The target is coatomer subunit zeta from Nosematidae.

Target sequence: MNLIDVYALVISDFKGNSLIKKVFNIENEKLEEIMKKCSTDRDPIFIFEDYLVFCKKEQDLICILVSNINNNEIFLGQAFEEFILALKQVLSKFTKEKIHKKYDVIFLLVDIFVYEGIIAENKSEKMLELLPKRSFESTEGMKVPKGLASVINNASKNFSRYI

Starting minibinder: SDKDVEELLDRIDELLKLLIKNKSKLPEKMYYGFFPVIKELKAAVEIYSAMGEVTDEEVEKARKLVDKYFDAIRKAANQ

A model of the two together, with the target as the first chain:
């Protein structure tokens, strides 16, 4: 039994085409059925079999969060709304075109929001703060770590700084 | 070895889950200082092991560091 917060997170159009799809624990066939119900039904929250589903329609897009019926609806609903607020700042407009232009940033936002099906950040302002900035830090800032040893050394220095 | 790398990756995953679980109990600077660096460590272990560019010394050094992160997070969460 996989007791996680988020079984799937989807951004789709109203024709059933997924534009962003992150799956943590749900079969594709069941997710497709849920997406269909989200596009046809008006309910922002509903139960489908053992799944608890949150559905938010924004302009041309449908945002979907799939969880388990036994999970905390209030916590999940609030976290989902915060994610949508953060997503709105990234996109400006909820259109297919904006999704395609901002594709990489949206996947980074999702990875900030959910780690292996567990909600890692639930405040929109913090999600946005954690997104990487566009600019380089210096003219020499294009250096890439060489090998695992370099990463281990950096992590060791980081550990010492915060204890 | 491949087994040692797999165990290290599982341990790092548990560390990240522990960090998330204790977010409200930890100093903000510790949470946001540790989380991205531990994720980078996980990604680096995955990438370099897939390329066959990981030594037993590096795996052991990473494992010891991960254990230090565990101890620090647990201590801070129990204050």
């Amino acid at each position: 039994m996989n007791l996680i917060d988020v079984y799937a997170l989807v951004i789709s159009d109203f024709k059933g085409n997924s534009l962003i799809k992150k799956v943590f624990n749900i079969e594709n066939e069941k997710l497709e059925e849920i997406m269909k119900k989200c596009s046809t039904d008006r309910d922002p929250i509903f139960i489908f079999e053992d799944y608890l589903v949150f559905c938010k329609k924004e302009q041309d897009l449908i945002c979907i969060l799939v969880s388990n019926i036994n999970n905390n609806e209030i916590f999940l609903g609030q976290a989902f709304e915060e994610f949508i607020l953060a997503l709105k700042q990234v996109l400006s407009k909820f259109t297919k075109e904006k999704i395609h232009k901002k594709y990489d940033v949206i996947f980074l936002l999702v990875d900030i929001f959910v780690y292996e099906g567990i909600i890692a950040e639930n405040k929109s302002e913090k999600m946005l703060e954690l997104l990487p900035k566009r600019s380089f830090e210096s003219t020499e800032g294009m250096k890439v770590p060489k090998g695992l040893a370099s990463v281990i050394n950096n992590a060791s220095k980081n550990f010492s700084r915060y204890i | 070895s491949d087994k040692d790398v797999e165990e290290l990756l599982d341990r790092i995953d548990e560390l990240l889950k522990l960090l998330i679980k204790n977010k409200s109990k930890l100093p903000e600077k510790m949470y946001y200082g540790f989380f991205p660096v531990i994720k980078e460590l996980k990604a680096a272990v995955e990438i370099y092991s897939a390329m066959g560019e990981v030594t037993d010394e590096e795996v052991e050094k990473a494992r010891k560091l991960v254990d230090k992160y565990f101890d620090a997070i647990r201590k801070a969460a129990n204050q």

All structures and effects on binding here are computed, and none has been tested by experiment.

The first trial makes two changes to the binder, Tyr32Glu and Lys61Arg, and the variant is expected to bind far more weakly than the parent sequence (the best design at any given point). Tyr32, on the binder's second helix, hydrogen-bonds to target Glu121 and lies against Lys126 and Leu130. Lys61, on the third helix, touches target Ile152. The variant has no reliably modeled binding position, so there are no new contacts to inspect, and either change could be responsible.

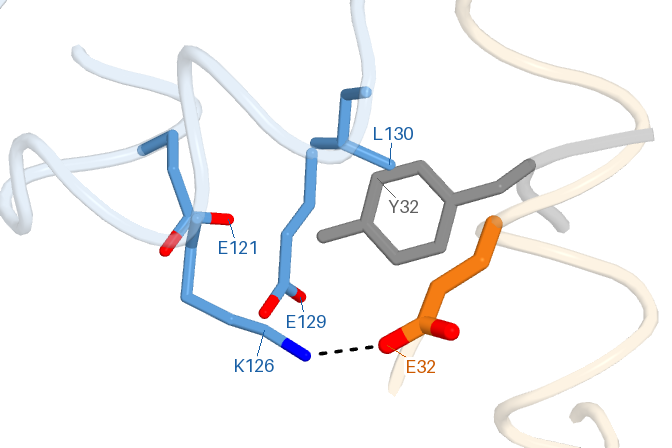
Tyr32Glu near target Glu121, Lys126, Glu129 and Leu130, with the old side chain in gray, the new one in orange and target residues in blue. Only one of the repeated predictions is pictured each time, with dashes for its possible hydrogen bonds; a bond that most other predictions lack is treated as absent in the text.

Next comes Tyr32Asp alone, which I'd call a big loser for predicted binding. Again, the model cannot place the binder with any certainty. Aspartate is short and charged, so it probably cannot replace the ring's surface or its hydrogen bond to target Glu121. This parent sequence seems to depend on the tyrosine, which stays.

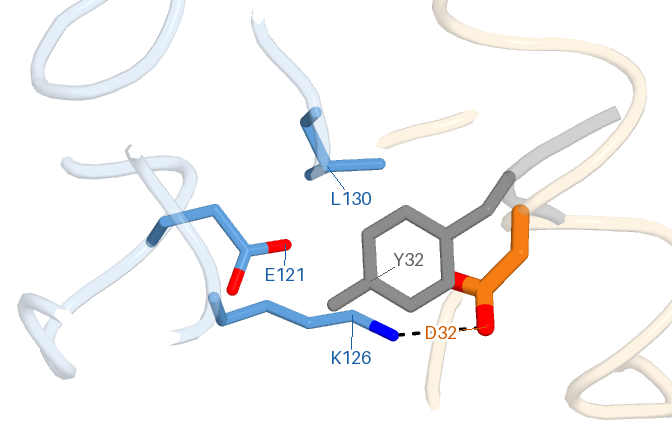
Tyr32Asp near target Glu121, Lys126 and Leu130.

Basically, Lys29Arg leaves predicted binding where it is. Both side chains rest against target Tyr162 from the binder's second helix. Each is long, flexible and positively charged, so the ring likely meets much the same partner. Lys29 is kept.

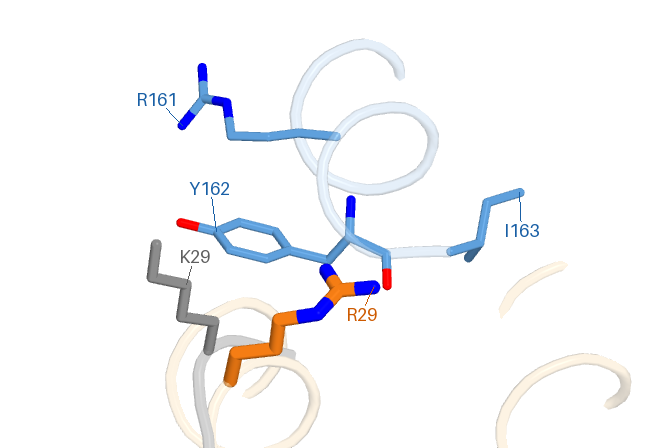
Lys29Arg near target Arg161, Tyr162 and Ile163.

The Ala44Phe variant is predicted to bind more weakly than the parent sequence. Ala44, further along the same helix, touches target Val151, and phenylalanine keeps that contact while adding Pro145. The extra contact doesn't explain the decline, though the ring may be too bulky for this spot. The change is dropped.

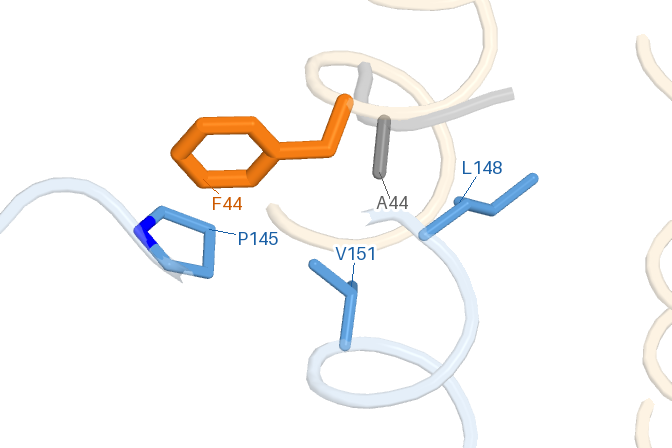
Ala44Phe near target Pro145, Leu148 and Val151.

I'd call Phe34Gln with Val37Gln neutral for predicted binding. Phe34 lies against target Phe159 and Tyr162, whereas Gln34 only grazes Asn158 and Tyr162. Gln37 keeps valine's contacts with target Ala155 and Asn158, and binder Tyr31 loses its hydrogen bond to the backbone of target Ala120. The contacts don't show why these losses are tolerated, and neither change is adopted.

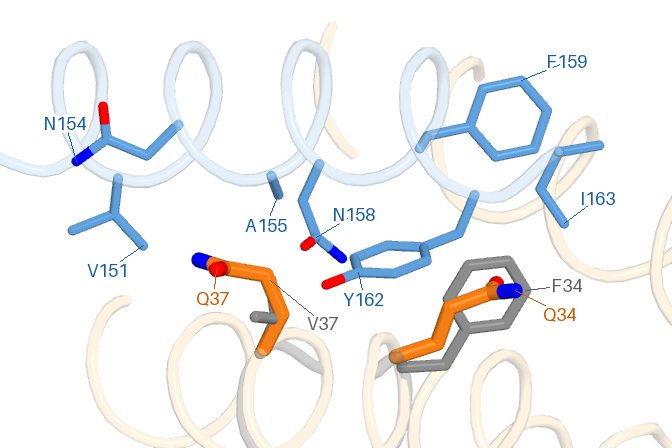
Phe34Gln and Val37Gln near target Ala155, Asn158, Phe159 and Tyr162.

Basically, Leu16Met with Ile47Tyr pushes predicted binding upward. On the first helix, Met16 meets target Tyr115 just as leucine does, while neither residue at binder position 47 makes lasting contact with the target. Elsewhere, binder Lys21 gains target Leu3, and binder Phe35 gains Ala120. Flexible methionine may let the helices settle more snugly, but the credit can't be divided. Both changes enter the parent sequence.

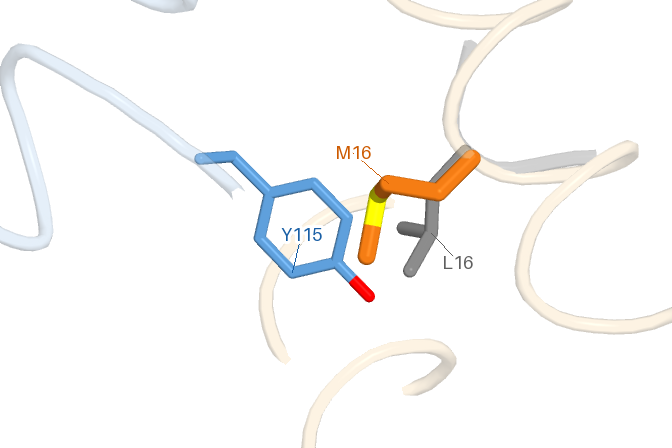
Leu16Met beside target Tyr115.

The Phe35Tyr variant is expected to bind on par with the parent sequence. Phe35, on the second helix, touches target Tyr115 and Ala120, and tyrosine retains only Ala120. Meanwhile, binder Lys39 gains a hydrogen bond to the backbone of target Asp111. The loss and gain may cancel, and the added hydroxyl finds no hydrogen-bond partner on the target. Phe35 stays.

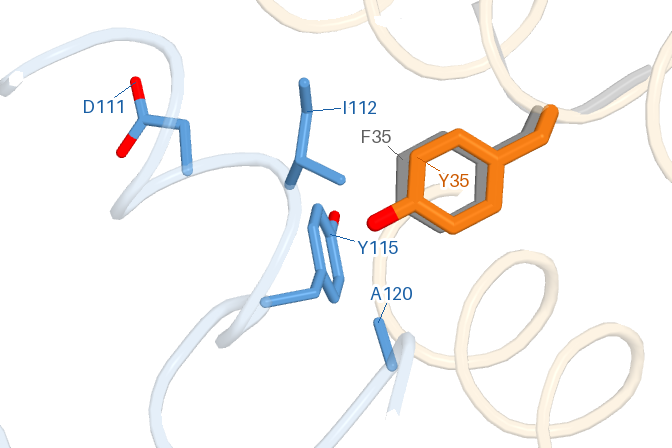
Phe35Tyr near target Asp111, Ile112, Tyr115 and Ala120.

I'd call Glu28Leu with Tyr32Arg a heavy loser for predicted binding. Glu28 forms a salt bridge with target Lys126, which leucine hardly reaches. Arg32 trades the tyrosine's contacts for a salt bridge with target Glu129, but it also brings a positive charge close to Lys126. That lysine thus loses an attractive partner and gains a repulsive one, a plausible cause of the drop. Both changes are discarded.

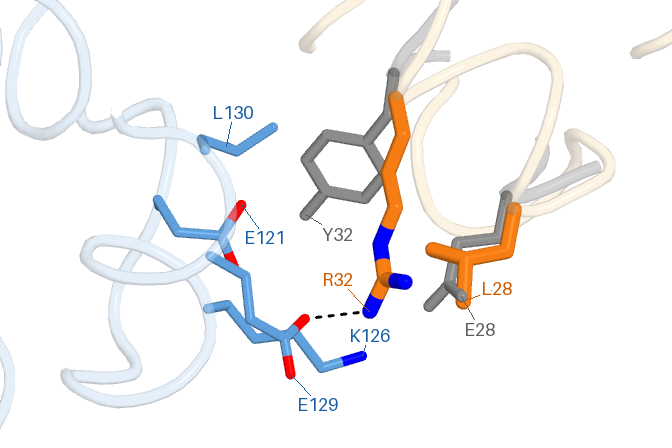
Glu28Leu and Tyr32Arg near target Glu121, Lys126, Glu129 and Leu130.

Basically, the trio of Phe34Trp, Lys39Leu and Ala44Gly, all on the second helix, raises predicted binding. Trp34 keeps target Phe159 and Tyr162, adds Asn158 and Ile163, and hydrogen-bonds to the Asn158 backbone. Where Lys39 only brushes target Asp111 and Tyr115, leucine nestles against Leu108, Ile112, Tyr115 and Pro132. Gly44 gives up target Val151 and just skims Phe136 and Leu148.

Binder Phe35 also gains target Ile112 and Leu130, although binder Lys23 and Tyr69 each lose a hydrogen bond. Burying more nonpolar surface is a likely explanation, but no single change is isolated. All three are carried forward.

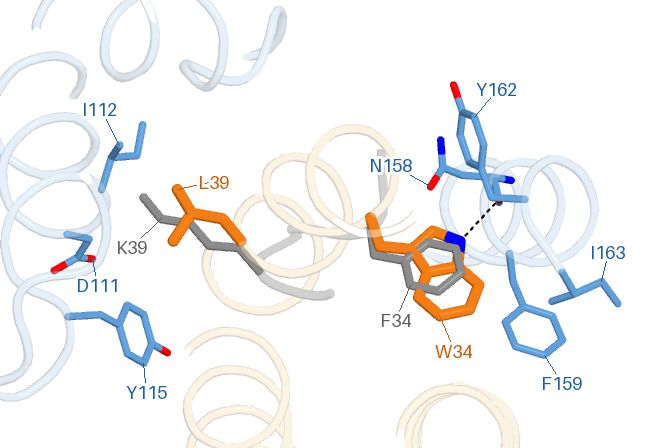
Phe34Trp and Lys39Leu near target Ile112, Tyr115, Asn158, Phe159, Tyr162 and Ile163.

The variant with Tyr47Ile and Tyr69Phe is predicted to match the parent sequence in binding. Tyr47 by now touches target Phe136, a contact isoleucine doesn't hold. On the third helix, Phe69 stays against target Phe159 but lacks the hydroxyl that bonds Tyr69 to the backbones of Ala155 and Phe159. Both changes could be harmless, or they could offset each other. The parent sequence is unchanged.

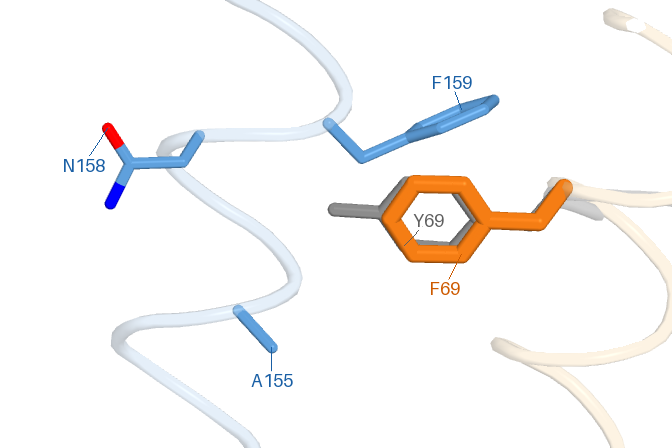
Tyr69Phe near target Ala155, Asn158 and Phe159.

I'd call Met16Gln with Phe35Ile a major loser for predicted binding. Gln16 still touches target Tyr115, though with a more polar side chain than methionine. Ile35 keeps target Leu130 but loses the ring's contacts with Ile112 and Ala120. Binder Gly33 and Trp34 also lose their hydrogen bonds to target Asn158. Poorer coverage of the nonpolar surface may be the problem, from either change or both, and neither is kept.

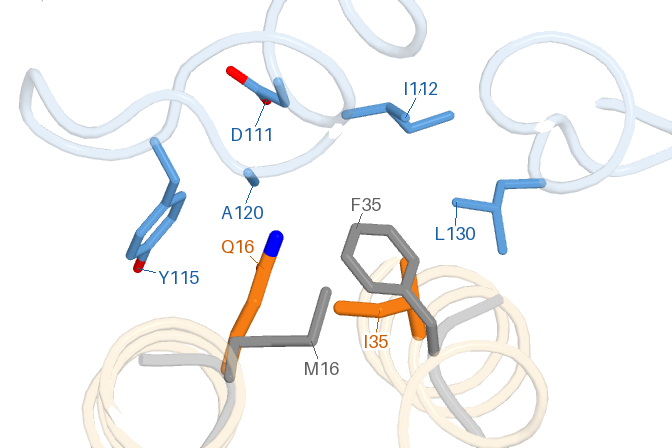
Met16Gln and Phe35Ile near target Ile112, Tyr115, Ala120 and Leu130.

Basically, Met30Gln with Ala43Gly moves predicted binding up. Met30, early in the second helix, makes only glancing contact with target Tyr162, while glutamine sits against it and hydrogen-bonds to its backbone. Gly43 loosens alanine's contact with target Phe136. The new hydrogen bond is an appealing explanation, but the glycine could matter too. Both join the parent sequence.

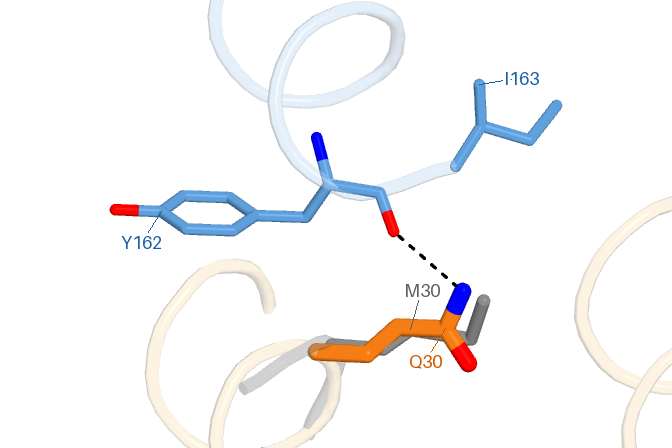
Met30Gln near target Tyr162 and Ile163.

Tyr32Asp now returns, and this variant is expected to bind about as well as the parent sequence. Aspartate loses the hydrogen bond to target Glu121 and sits near the like-charged Glu129, but it forms a salt bridge with Lys126 and still touches Leu130. The same change is very costly in the starting design, so the contacts gained since then may make the tyrosine less essential. With no gain on offer, Tyr32 stays.

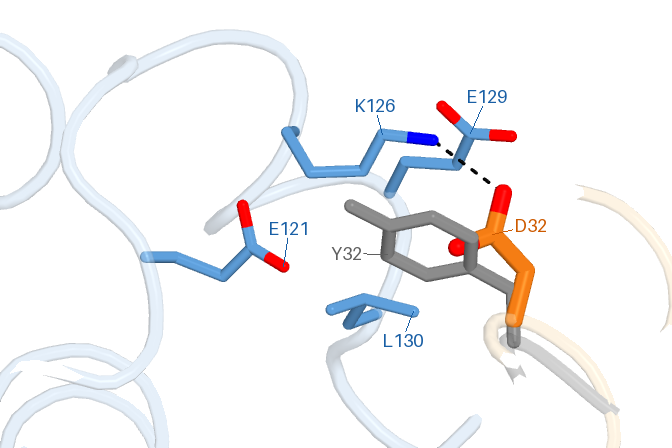
Tyr32Asp near target Glu121, Lys126, Glu129 and Leu130.

I'd call Tyr69Phe, this time alone, a winner for predicted binding. Removing the hydroxyl costs the hydrogen bonds to the backbones of target Ala155 and Phe159, but the ring now lies against both residues. Binder Lys17 and Ile20 also gain target Leu3, while a few other contacts lapse. A wholly nonpolar ring may seat better here. The earlier neutral result could reflect the accompanying Tyr47Ile or the different parent sequence. Phe69 is kept.

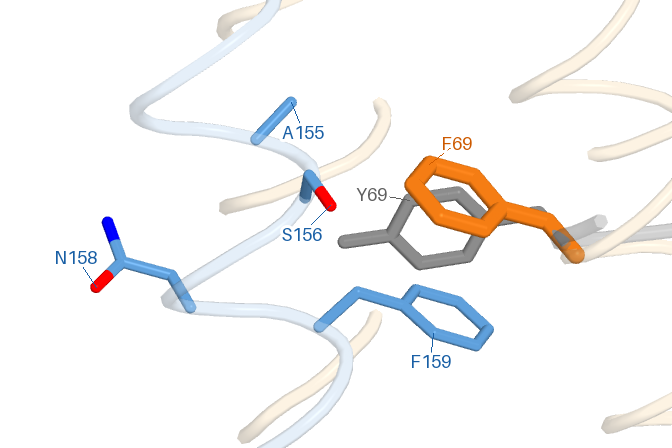
Tyr69Phe near target Ala155, Ser156, Asn158 and Phe159.

Basically, Ala62Leu takes predicted binding nowhere. Alanine and leucine both touch target Ile152 from the third helix, so the larger side chain finds no new partner. A few contacts elsewhere fade, including the hydrogen bond from binder Lys42 to target Tyr115. Alanine appears to be enough, and it stays.

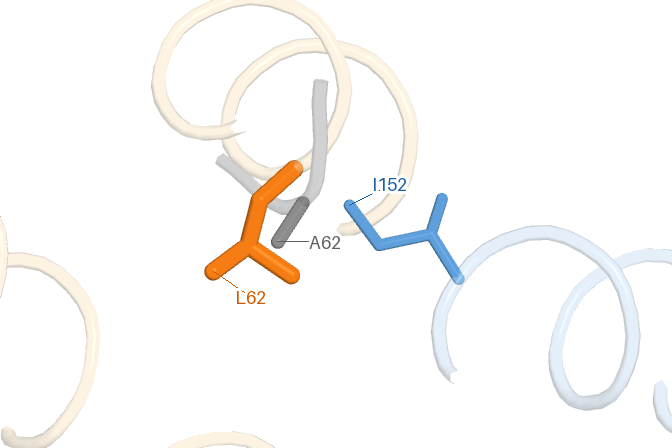
Ala62Leu beside target Ile152.

The variant with Ile20Leu and Leu39Gln is predicted to bind much more weakly than the parent sequence. Ile20, on the first helix, touches target Leu3, Ile118 and Ala120, and leucine keeps only Ala120. Leu39 sits against target Ile112 and Tyr115, whereas polar glutamine merely skims Leu108, Asp111 and Ile112. Both changes thin out nonpolar contacts, so either could contribute, and both are dropped.

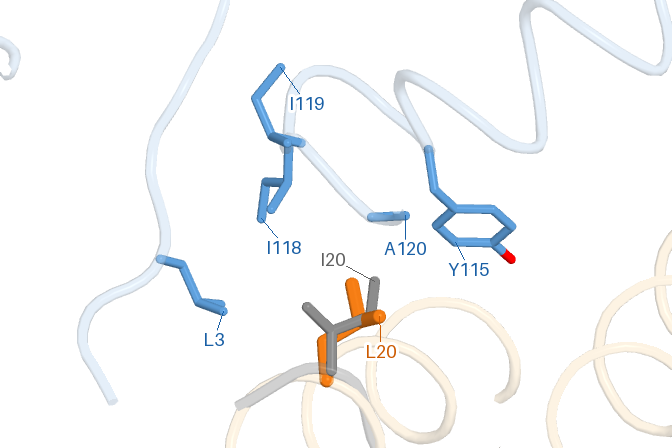
Ile20Leu near target Leu3, Tyr115, Ile118, Ile119 and Ala120.

The best design overall carries Leu16Met, Met30Gln, Phe34Trp, Lys39Leu, Ala43Gly, Ala44Gly, Ile47Tyr and Tyr69Phe. Its interface is modeled with confidence, and it is predicted to bind far better than the starting design.

Final sequence: SDKDVEELLDRIDELMKLLIKNKSKLPEKQYYGWFPVILELKGGVEYYSAMGEVTDEEVEKARKLVDKFFDAIRKAANQ

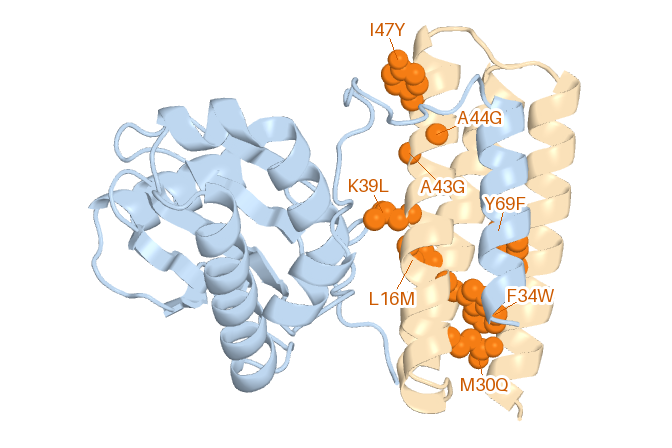
The final complex, with the target in pale blue, the binder in pale orange and side chains that differ from the start as orange spheres.

The predictions favor a binder that covers two largely nonpolar areas of this target. Around target Leu3, Ile112, Tyr115, Ile118, Ala120 and Leu130, they favor binder Met16, Ile20, Leu39 and an aromatic ring at position 35. Around target Ala155, Phe159, Tyr162 and Ile163, they favor Trp34 and Phe69, with Gln30 bonding to the target backbone. Of the adopted changes, only Tyr69Phe shows its benefit alone. Binder Val45, Tyr48 and Leu65 cover the neighboring stretch around target Leu148 and Ile152, though no trial changes them.

Among polar contacts, the predictions favor keeping binder Glu28 near target Lys126, and Tyr32 bonded to target Glu121, with aspartate at 32 tolerated only in an improved design. Small side chains suffice at binder positions 43, 44 and 62. What the predictions suggest avoiding is a bulky ring at 44, added positive charge beside target Lys126, and combinations that make positions 16 or 39 polar while reshaping the nonpolar side chains nearby.